# A nanobody against a PUA-like domain protein

## The starting design

We begin with a nanobody whose binding loops lie across the loops and strands of its target, a predicted RNA-binding protein from Acidobacteriota with a PUA-like domain. Every structure and outcome here is computed, and none has been checked by experiment.

Target: MPYLLKSEPDKYSYDDLLRDGETTWDGIKNNQALIYLRNMKKGEKLVIYHSNVGKAAIGTASVVSNGTDPDDPKTPIVRIKPGKRLKREKTLDDLRNSPLFTDSLLFRQFRLSVVPITDEQYDWLVHG

Starting nanobody: QVQLAESGGGLVQAGGSLRLSCAASGRTEELREMGWFRQAPGKERDFVAGILWRSSYTYYADSVKGRFTITRDNYKNTLYLQMDSLKPEDTAVYYCKGRKGSIPESGRGNVWGQGTLVTVSS

A model of the two together, with the target as the first chain:
């Protein structure tokens, strides 16, 4: 199951991810988002979405590993690596106009920064 | 600012051992995570091992599990990589990396050392 990860570009952009390479996707405190993070598997497909400013899906990533800190077992340690910048960014308006995103958690829970998406939604974000 | 300095590289025979050190200085309280990466000639920089700076959580690339051990000394702000059962394929420049900050915080980023060469002869 693919996921969409939100990040504010002024704090951590897709260009920052490309520069850093493999990194830990950390700082998530929302309980629902932590549940989704715990469910991620190695090789899981990801889309990075810029929130707050320039609201759009920007590029792909993938899960490298998902581990548990024995000193804080409720907080998953998810490492990711960047894929490729999308040929065409998909803006928030593009998503709102797509029937594939009707009733999406992206719109129903604005504060949710880890959003499960369908394979069809992923394919449209990457290829459409 | 955080500065990282690697040492301990050198020439070793296959099957041998080597211990790398990475001394962190400056604003080391900003560190959240540290790790080792390596780059063989003509290849991309590859992850080797990592550690959360204030916990016991460690993680390794599959190619080094069971052979390499990452540790730290918080008094000295020093990261170590014990490399046992070395193979010629481990030949690379080894880089220490520190990660500052978290995703929702301004200033998240990486700092890198200058690298230390490890050569494993057959």
């Amino acid at each position: 199951m693919p996921y969409l990860l939100k990040s504010e570009p002024d704090k951590y952009s897709y260009d920052d991810l490309l520069r850093d390479g493999e990194t830990t996707w950390d700082g998530i405190k929302n309980n629902q988002a932590l549940i989704y993070l715990r469910n991620m598997k190695k090789g899981e497909k990801l889309v990075i979405y810029h929130s707050n400013v320039g609201k759009a899906a920007i590029g792909t990533a993938s899960v490298v590993s998902n581990g548990t800190d024995p000193d804080d077992p409720k907080t998953p340690i998810v490492r990711i690596k960047p894929g490729k910048r999308l040929k065409r960014e998909k803006t928030l308006d593009d998503l709102r106009n797509s029937p594939l995103f009707t009733d999406s958690l992206l719109f129903r829970q604005f504060r949710l920064s880890v959003v499960p998406i369908t394979d069809e939604q992923y394919d449209w974000l990457v290829h459409g | 600012q955080v500065q990282l300095a690697e040492s301990g590289g050198g020439l070793v025979q296959a099957g041998g051992s080597l211990r790398l050190s990475c001394a962190a200085s400056g604003r080391t309280e900003e560190l959240r995570e540290m790790g080792w990466f390596r780059q063989a000639p003509g290849k991309e920089r590859d992850f080797v091992a990592g550690i959360l700076w204030r916990s016991s959580y460690t993680y390794y690339a599959d190619s080094v599990k069971g052979r390499f051990t990452i540790t730290r000394d918080n008094y000295k702000n020093t990261l170590y990589l014990q490399m046992d059962s070395l193979k010629p394929e481990d030949t690379a420049v080894y880089y220490c990396k520190g990660r500052k900050g978290s995703i929702p915080e301004s200033g998240r980023g990486n700092v890198w050392g200058q690298g230390t060469l490890v050569t494993v002869s057959s």

Numbering runs sequentially along each chain, without an antibody scheme. The nanobody's CDR3 covers the target's Tyr12, Trp25 and Asp26. CDR2 lies along target residues 67 to 71 and Ile77, while Glu33 in CDR1 pairs with the target's Arg79. Each round edits the best nanobody so far, the incumbent.

## Round 1: S56R, R99E, R108H

In CDR2, Ser56 hydrogen-bonds to the target's Asp71. Both CDR3 arginines form salt bridges with target Asp26, and Arg108 also touches Tyr12, Thr23 and Thr24.

The variant is a far poorer predicted binder, with no reliable placement on the target. Trading away positive charge beside Asp26 is a plausible cause. The starting design stays.

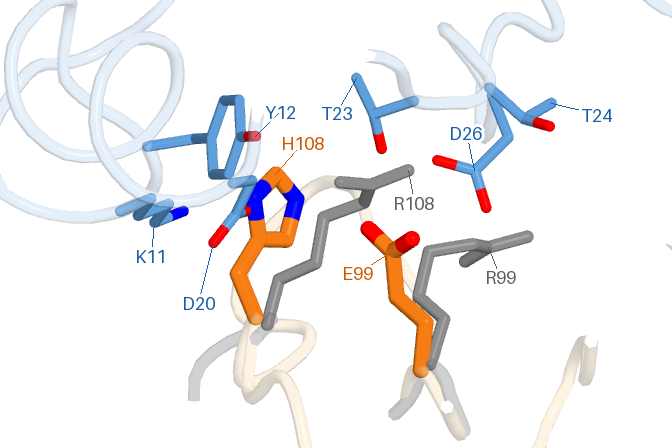
R108H and R99E laid onto the earlier pose near target Tyr12 and Asp26, with old side chains gray, new ones orange and target residues blue. These views use one predicted model apiece and draw its polar contacts as dashes; the description keeps to bonds found in a majority of the models.

## Round 2: K97Q, S102T

Both sit in CDR3, where Lys97 grazes the target's Glu22 and Ser102 rests against its Asp26.

The pair comes out ahead in the prediction and is kept. Gln97 has no lasting contact, and Ser56 lets go of target Asp71. Thr102 reaches target Gly27 as well as Asp26, perhaps through its extra methyl group.

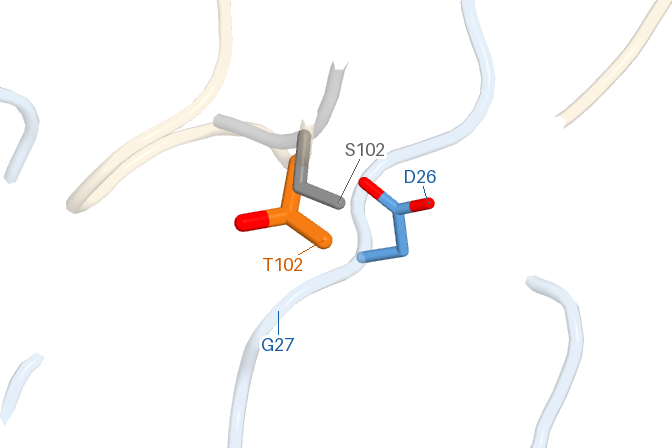
S102T beside target Asp26 and Gly27.

## Round 3: Q97K

Lysine returns in place of Gln97, which has no steady partner.

The modelled interaction gets weaker, so glutamine stays. Lys97 only brushes target Glu22, and the framework's Asp62 loses its salt bridge to target Lys42. This isolates a preference for glutamine, though the local contacts don't explain it.

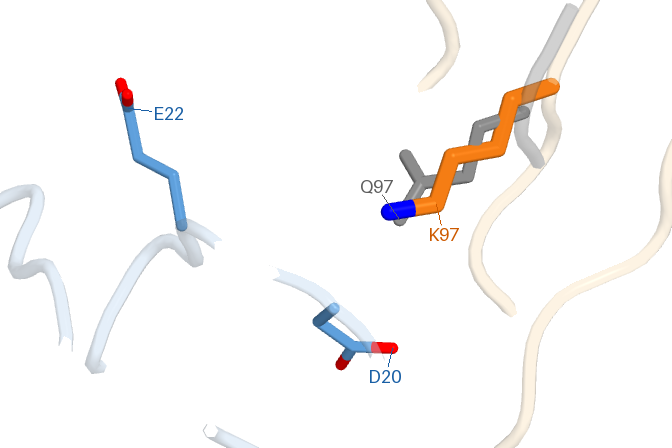
Q97K near target Asp20 and Glu22.

## Round 4: R32H, K100Q, P104Q

Arg32 in CDR1 skims the target's Asp26. In CDR3, Lys100 has no stable contact, and Pro104 now lightly touches target Lys11 and Asp26.

These edits are predicted to be helpful and carry forward. His32 hydrogen-bonds to Asp26, while Gln104 makes a backbone hydrogen bond with Lys11 and lies against target Gly27. Gln100 remains unengaged, and the framework's Trp112 settles onto target Asp20. A closer fit around Asp26 may be responsible, but no single edit can claim the credit.

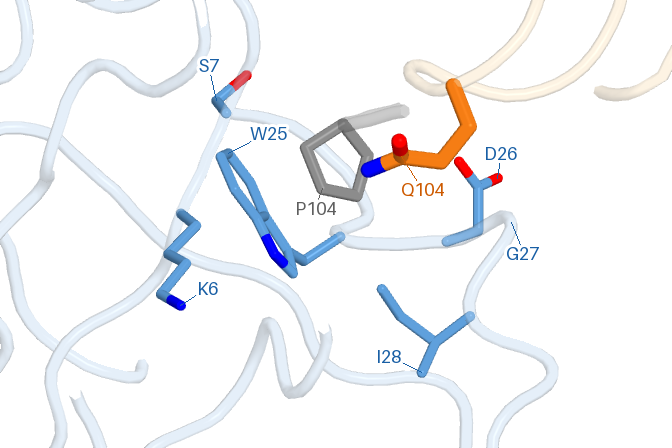
P104Q beside target Asp26, Gly27 and Ile28.

## Round 5: Q97K

In this new setting, Gln97 again lacks a lasting contact and is swapped for lysine.

The result falls behind in the prediction and is dropped. Lys97 forms a salt bridge with target Asp20, but Trp112 loses its packing there. The new charge pair may not repay what it displaces.

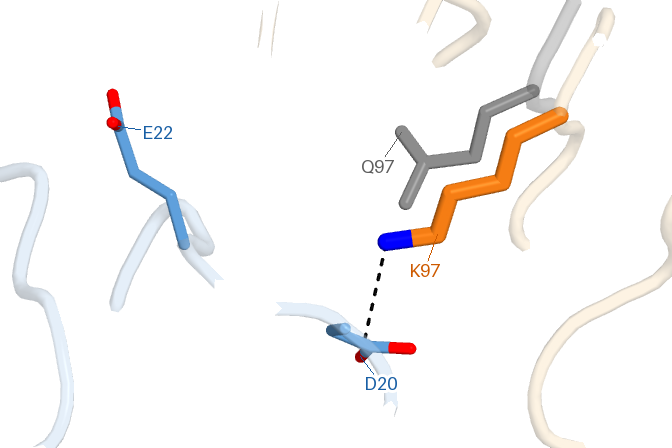
Q97K with target Asp20 and Glu22.

## Round 6: Y59H, N110D

Tyr59 in CDR2 leans on the target's Arg79, and Asn110 in CDR3 hydrogen-bonds to its Asp20.

This is a poorer predicted binder, and the incumbent stands. His59 keeps the packing and adds a hydrogen bond to Arg79. Asp110, however, puts negative charge beside Asp20, making repulsion a likely contributor.

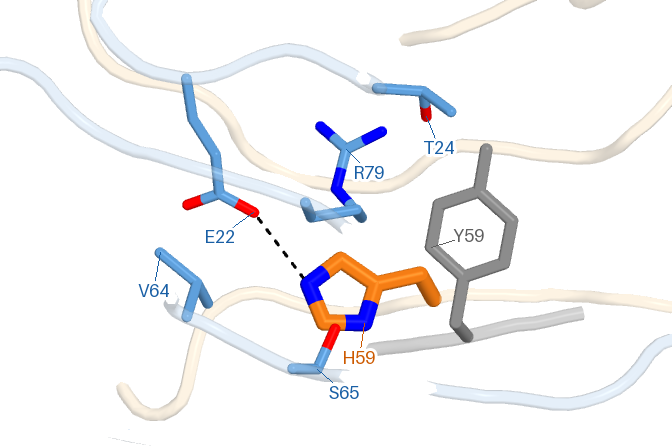
Y59H near target Glu22, Thr24 and Arg79.

## Round 7: R99Y, G107E

Arg99 pairs with the target's Asp26, while Gly107, also in CDR3, skirts target residues 10 to 12.

The pair is predicted to be very harmful and is discarded. No trustworthy pose emerges. Tyrosine cannot supply the salt bridge, and glutamate may crowd the loop, so either could be at fault.

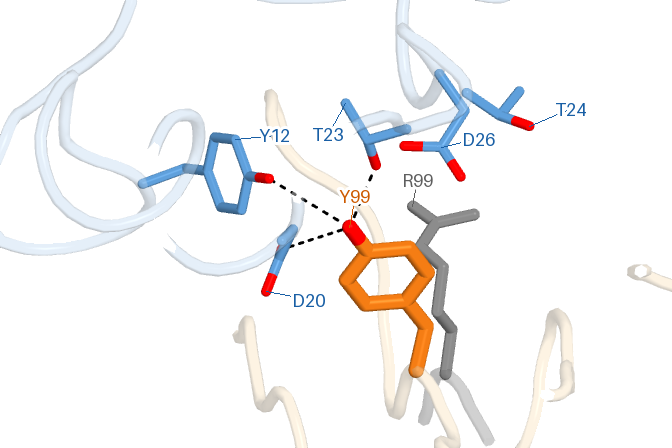
R99Y near target Thr24 and Asp26.

## Round 8: Y59R, R108P, G109R

Tyr59 rests on target Arg79. In CDR3, Arg108 by now only grazes target Lys11, and Gly109 has no regular partner.

The modelled interaction weakens, and the edits are set aside. Arg59 pairs with target Glu22 but sits close to the like-charged Arg79. Pro108 meets target Tyr12, and Arg109 finds no steady contact. The pose shifts and the framework's Phe47 leaves Glu22 and Arg79, which may outweigh the gains.

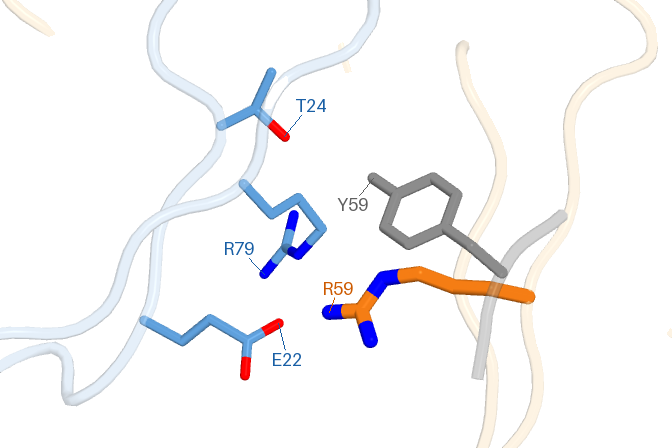
Y59R near target Glu22 and Arg79.

## Round 9: L52V, Y57H

These CDR2 residues both lie against the target's Asp69 and Ile77, with Tyr57 also covering Gly67 and Thr68.

The variant comes out far behind in the prediction and goes no further. Val52 scarcely reaches the surface. His57 still touches Asp69 and hydrogen-bonds to Thr68's backbone, but leaves Ile77. Smaller side chains probably cover this patch too thinly.

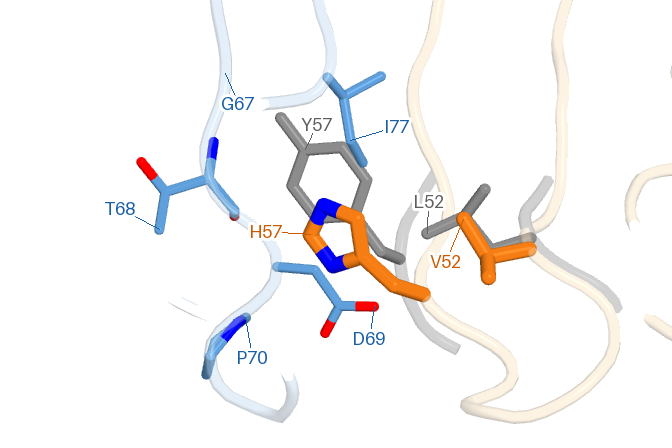
Y57H and L52V beside target residues 67 to 70 and Ile77.

## Round 10: S106P

Ser106 in CDR3 makes only glancing contact with the target's Lys11.

With proline, the modelled interaction gets much stronger, and this becomes the incumbent. Pro106 packs against Lys11. Its ring offers a nonpolar surface for lysine's long side chain and may also steady the loop.

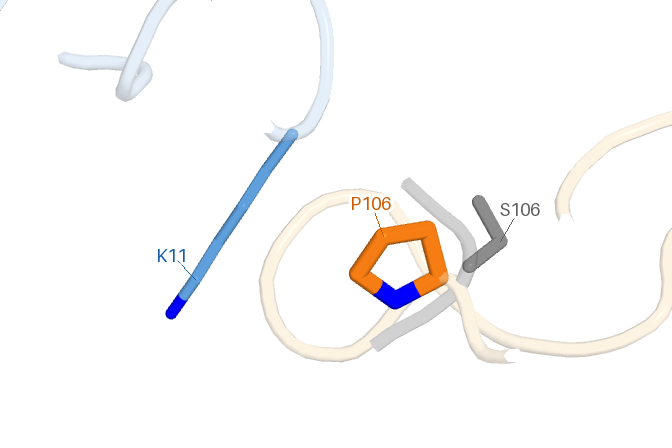
S106P beside target Lys11.

## Round 11: H32K, T102N

His32 hydrogen-bonds to target Asp26, and Thr102 sits against Asp26 and Gly27.

Together the edits make a much poorer predicted binder and are rejected. Asn102 keeps those contacts, but Lys32 finds no steady partner, and Gln104 leaves target Ile28. Positive charge alone seems no substitute for a well-placed hydrogen bond, though asparagine may share the blame.

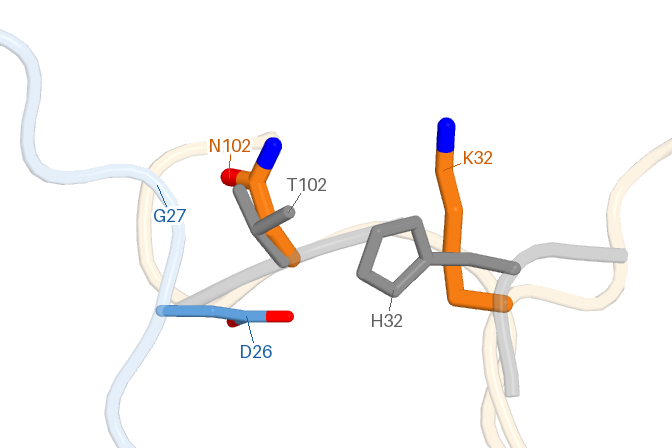
T102N and H32K near target Asp26 and Gly27.

## Round 12: Y59G

This edit removes the Tyr59 side chain that lies on target Arg79.

It is predicted to be harmless, with about the same result, and the incumbent remains. Gly59 has no lasting contact, while Ser55 and Ser56 engage target Asp71, possibly compensating.

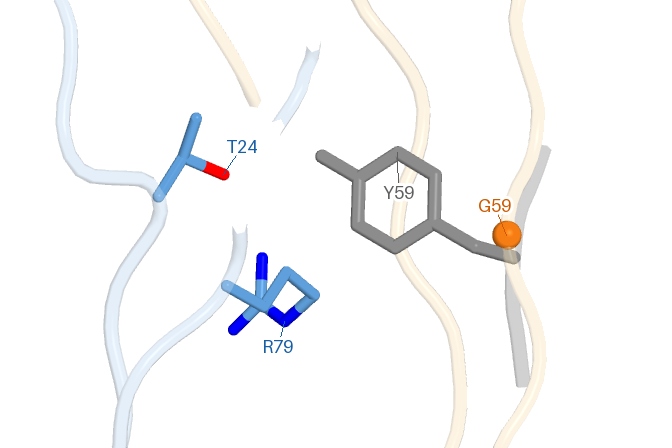
Y59G near target Thr24 and Arg79.

## Round 13: I103V

Ile103 in CDR3 nestles against the target's Tyr12 and Trp25 and makes a backbone hydrogen bond with Asp26.

Valine comes out about level in the prediction, so isoleucine stays. Val103 preserves these contacts, suggesting that a slightly smaller branched side chain suffices.

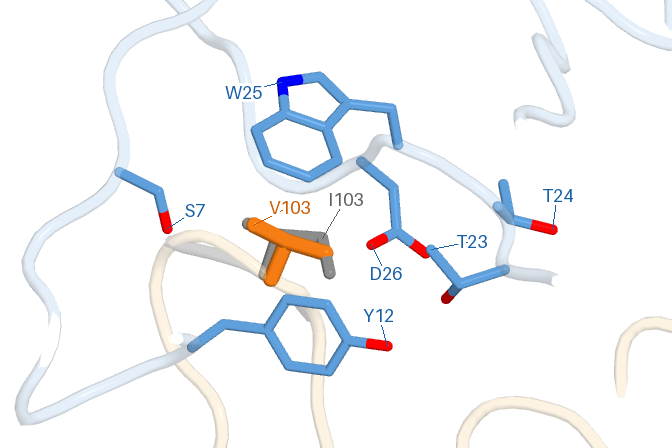
I103V beside target Tyr12, Trp25 and Asp26.

## Round 14: L52Y, Y57L

Leu52 now just brushes target Asp69 and Ile77, while Tyr57 covers both, along with Thr68.

The exchange is predicted to be harmful and is not kept. Tyr52 meets Ile77, and Leu57 touches Asp69, Pro70 and Ile77. Contact with Thr68 goes, as does Ser55's hydrogen bond to Asp69, so the ring may be better placed at 57.

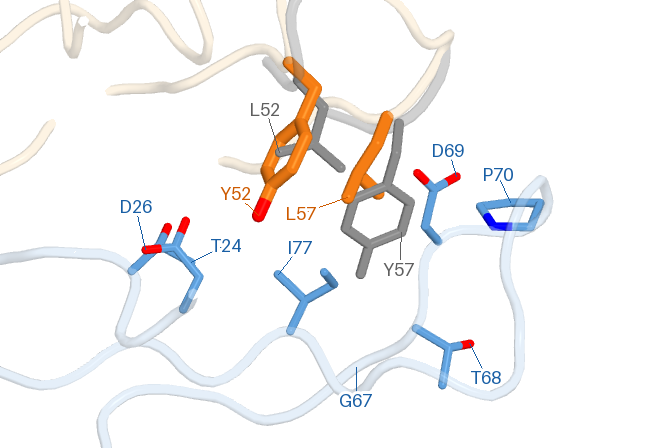
Y57L and L52Y near target Thr68, Asp69, Pro70 and Ile77.

## Round 15: Y59D, R99L, I103F

Tyr59 contacts target Arg79, Arg99 pairs with Asp26, and Ile103 lies against Tyr12 and Trp25.

The modelled interaction becomes far weaker, leaving the incumbent in place. Asp59 gains a salt bridge to Arg79 as Glu33 loses its own. Leu99 touches target Thr24 and Asp26 without a charge to offer, and Phe103 merely grazes Gly27. Disruption around Asp26 and the aromatic patch is the likely cost.

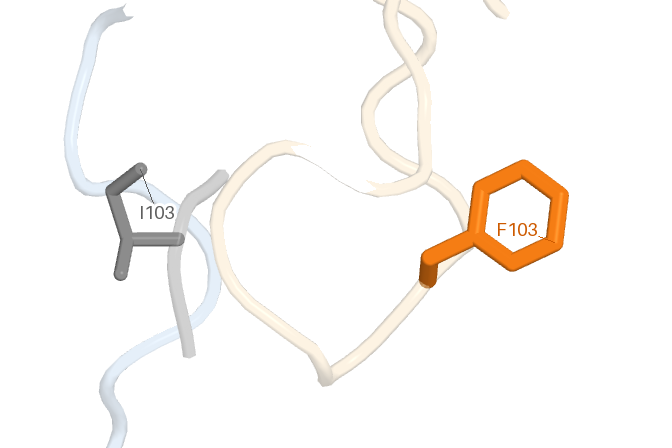
I103F, with the old binder laid onto the new pose.

## Round 16: I103M

Methionine alone replaces Ile103, which touches target Tyr12, Trp25 and Asp26.

The variant lands far behind in the prediction and is dropped. Met103 keeps the same partners, so the contacts don't explain the loss. A longer, more flexible side chain may hold the loop less well than isoleucine or valine.

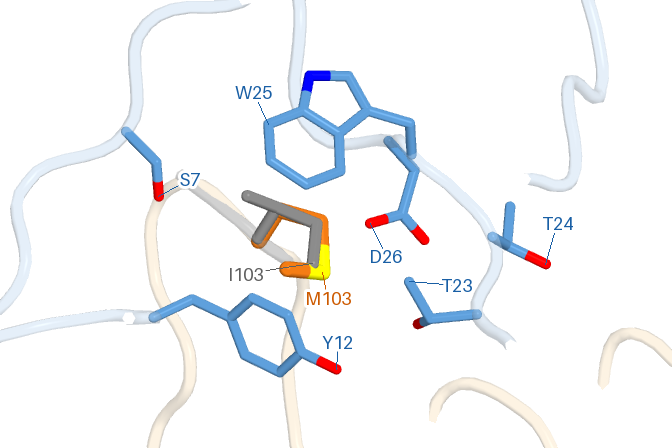
I103M beside target Tyr12, Trp25 and Asp26.

## What this target wants

The best design comes from round 10 and carries R32H, K97Q, K100Q, S102T, P104Q and S106P. It is a far better predicted binder than the start, with a confidently modelled interface.

Final nanobody: QVQLAESGGGLVQAGGSLRLSCAASGRTEELHEMGWFRQAPGKERDFVAGILWRSSYTYYADSVKGRFTITRDNYKNTLYLQMDSLKPEDTAVYYCQGRQGTIQEPGRGNVWGQGTLVTVSS

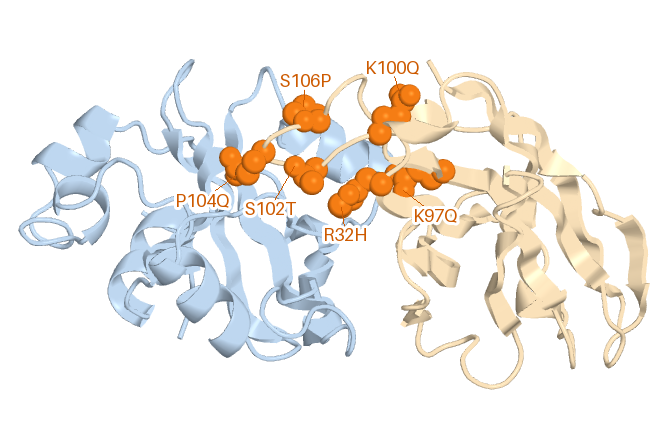
The final complex, with the target pale blue, the binder pale orange and the changed side chains as orange spheres.

The predictions favor surrounding the target's Asp26 with a positive Arg99, a hydrogen-bonding His32, and close packing from Thr102 and Gln104, although these were only tested in combinations. Single edits give firmer support for a compact, branched side chain at binder position 103 against target Tyr12 and Trp25, proline at 106 against target Lys11, and glutamine over lysine at 97.

Elsewhere, the favored design keeps the aromatic Tyr57 over target Thr68, Asp69 and Ile77, the acidic Glu33 paired with target Arg79, and the neutral Asn110 beside target Asp20. The binder's Tyr59 appears dispensable.

The predictions argue against methionine at 103 and, less directly, against replacing Arg99, shrinking 52 and 57 together, or placing like charges side by side at 59 or 110. A new salt bridge is not enough when it comes at the expense of the surrounding fit.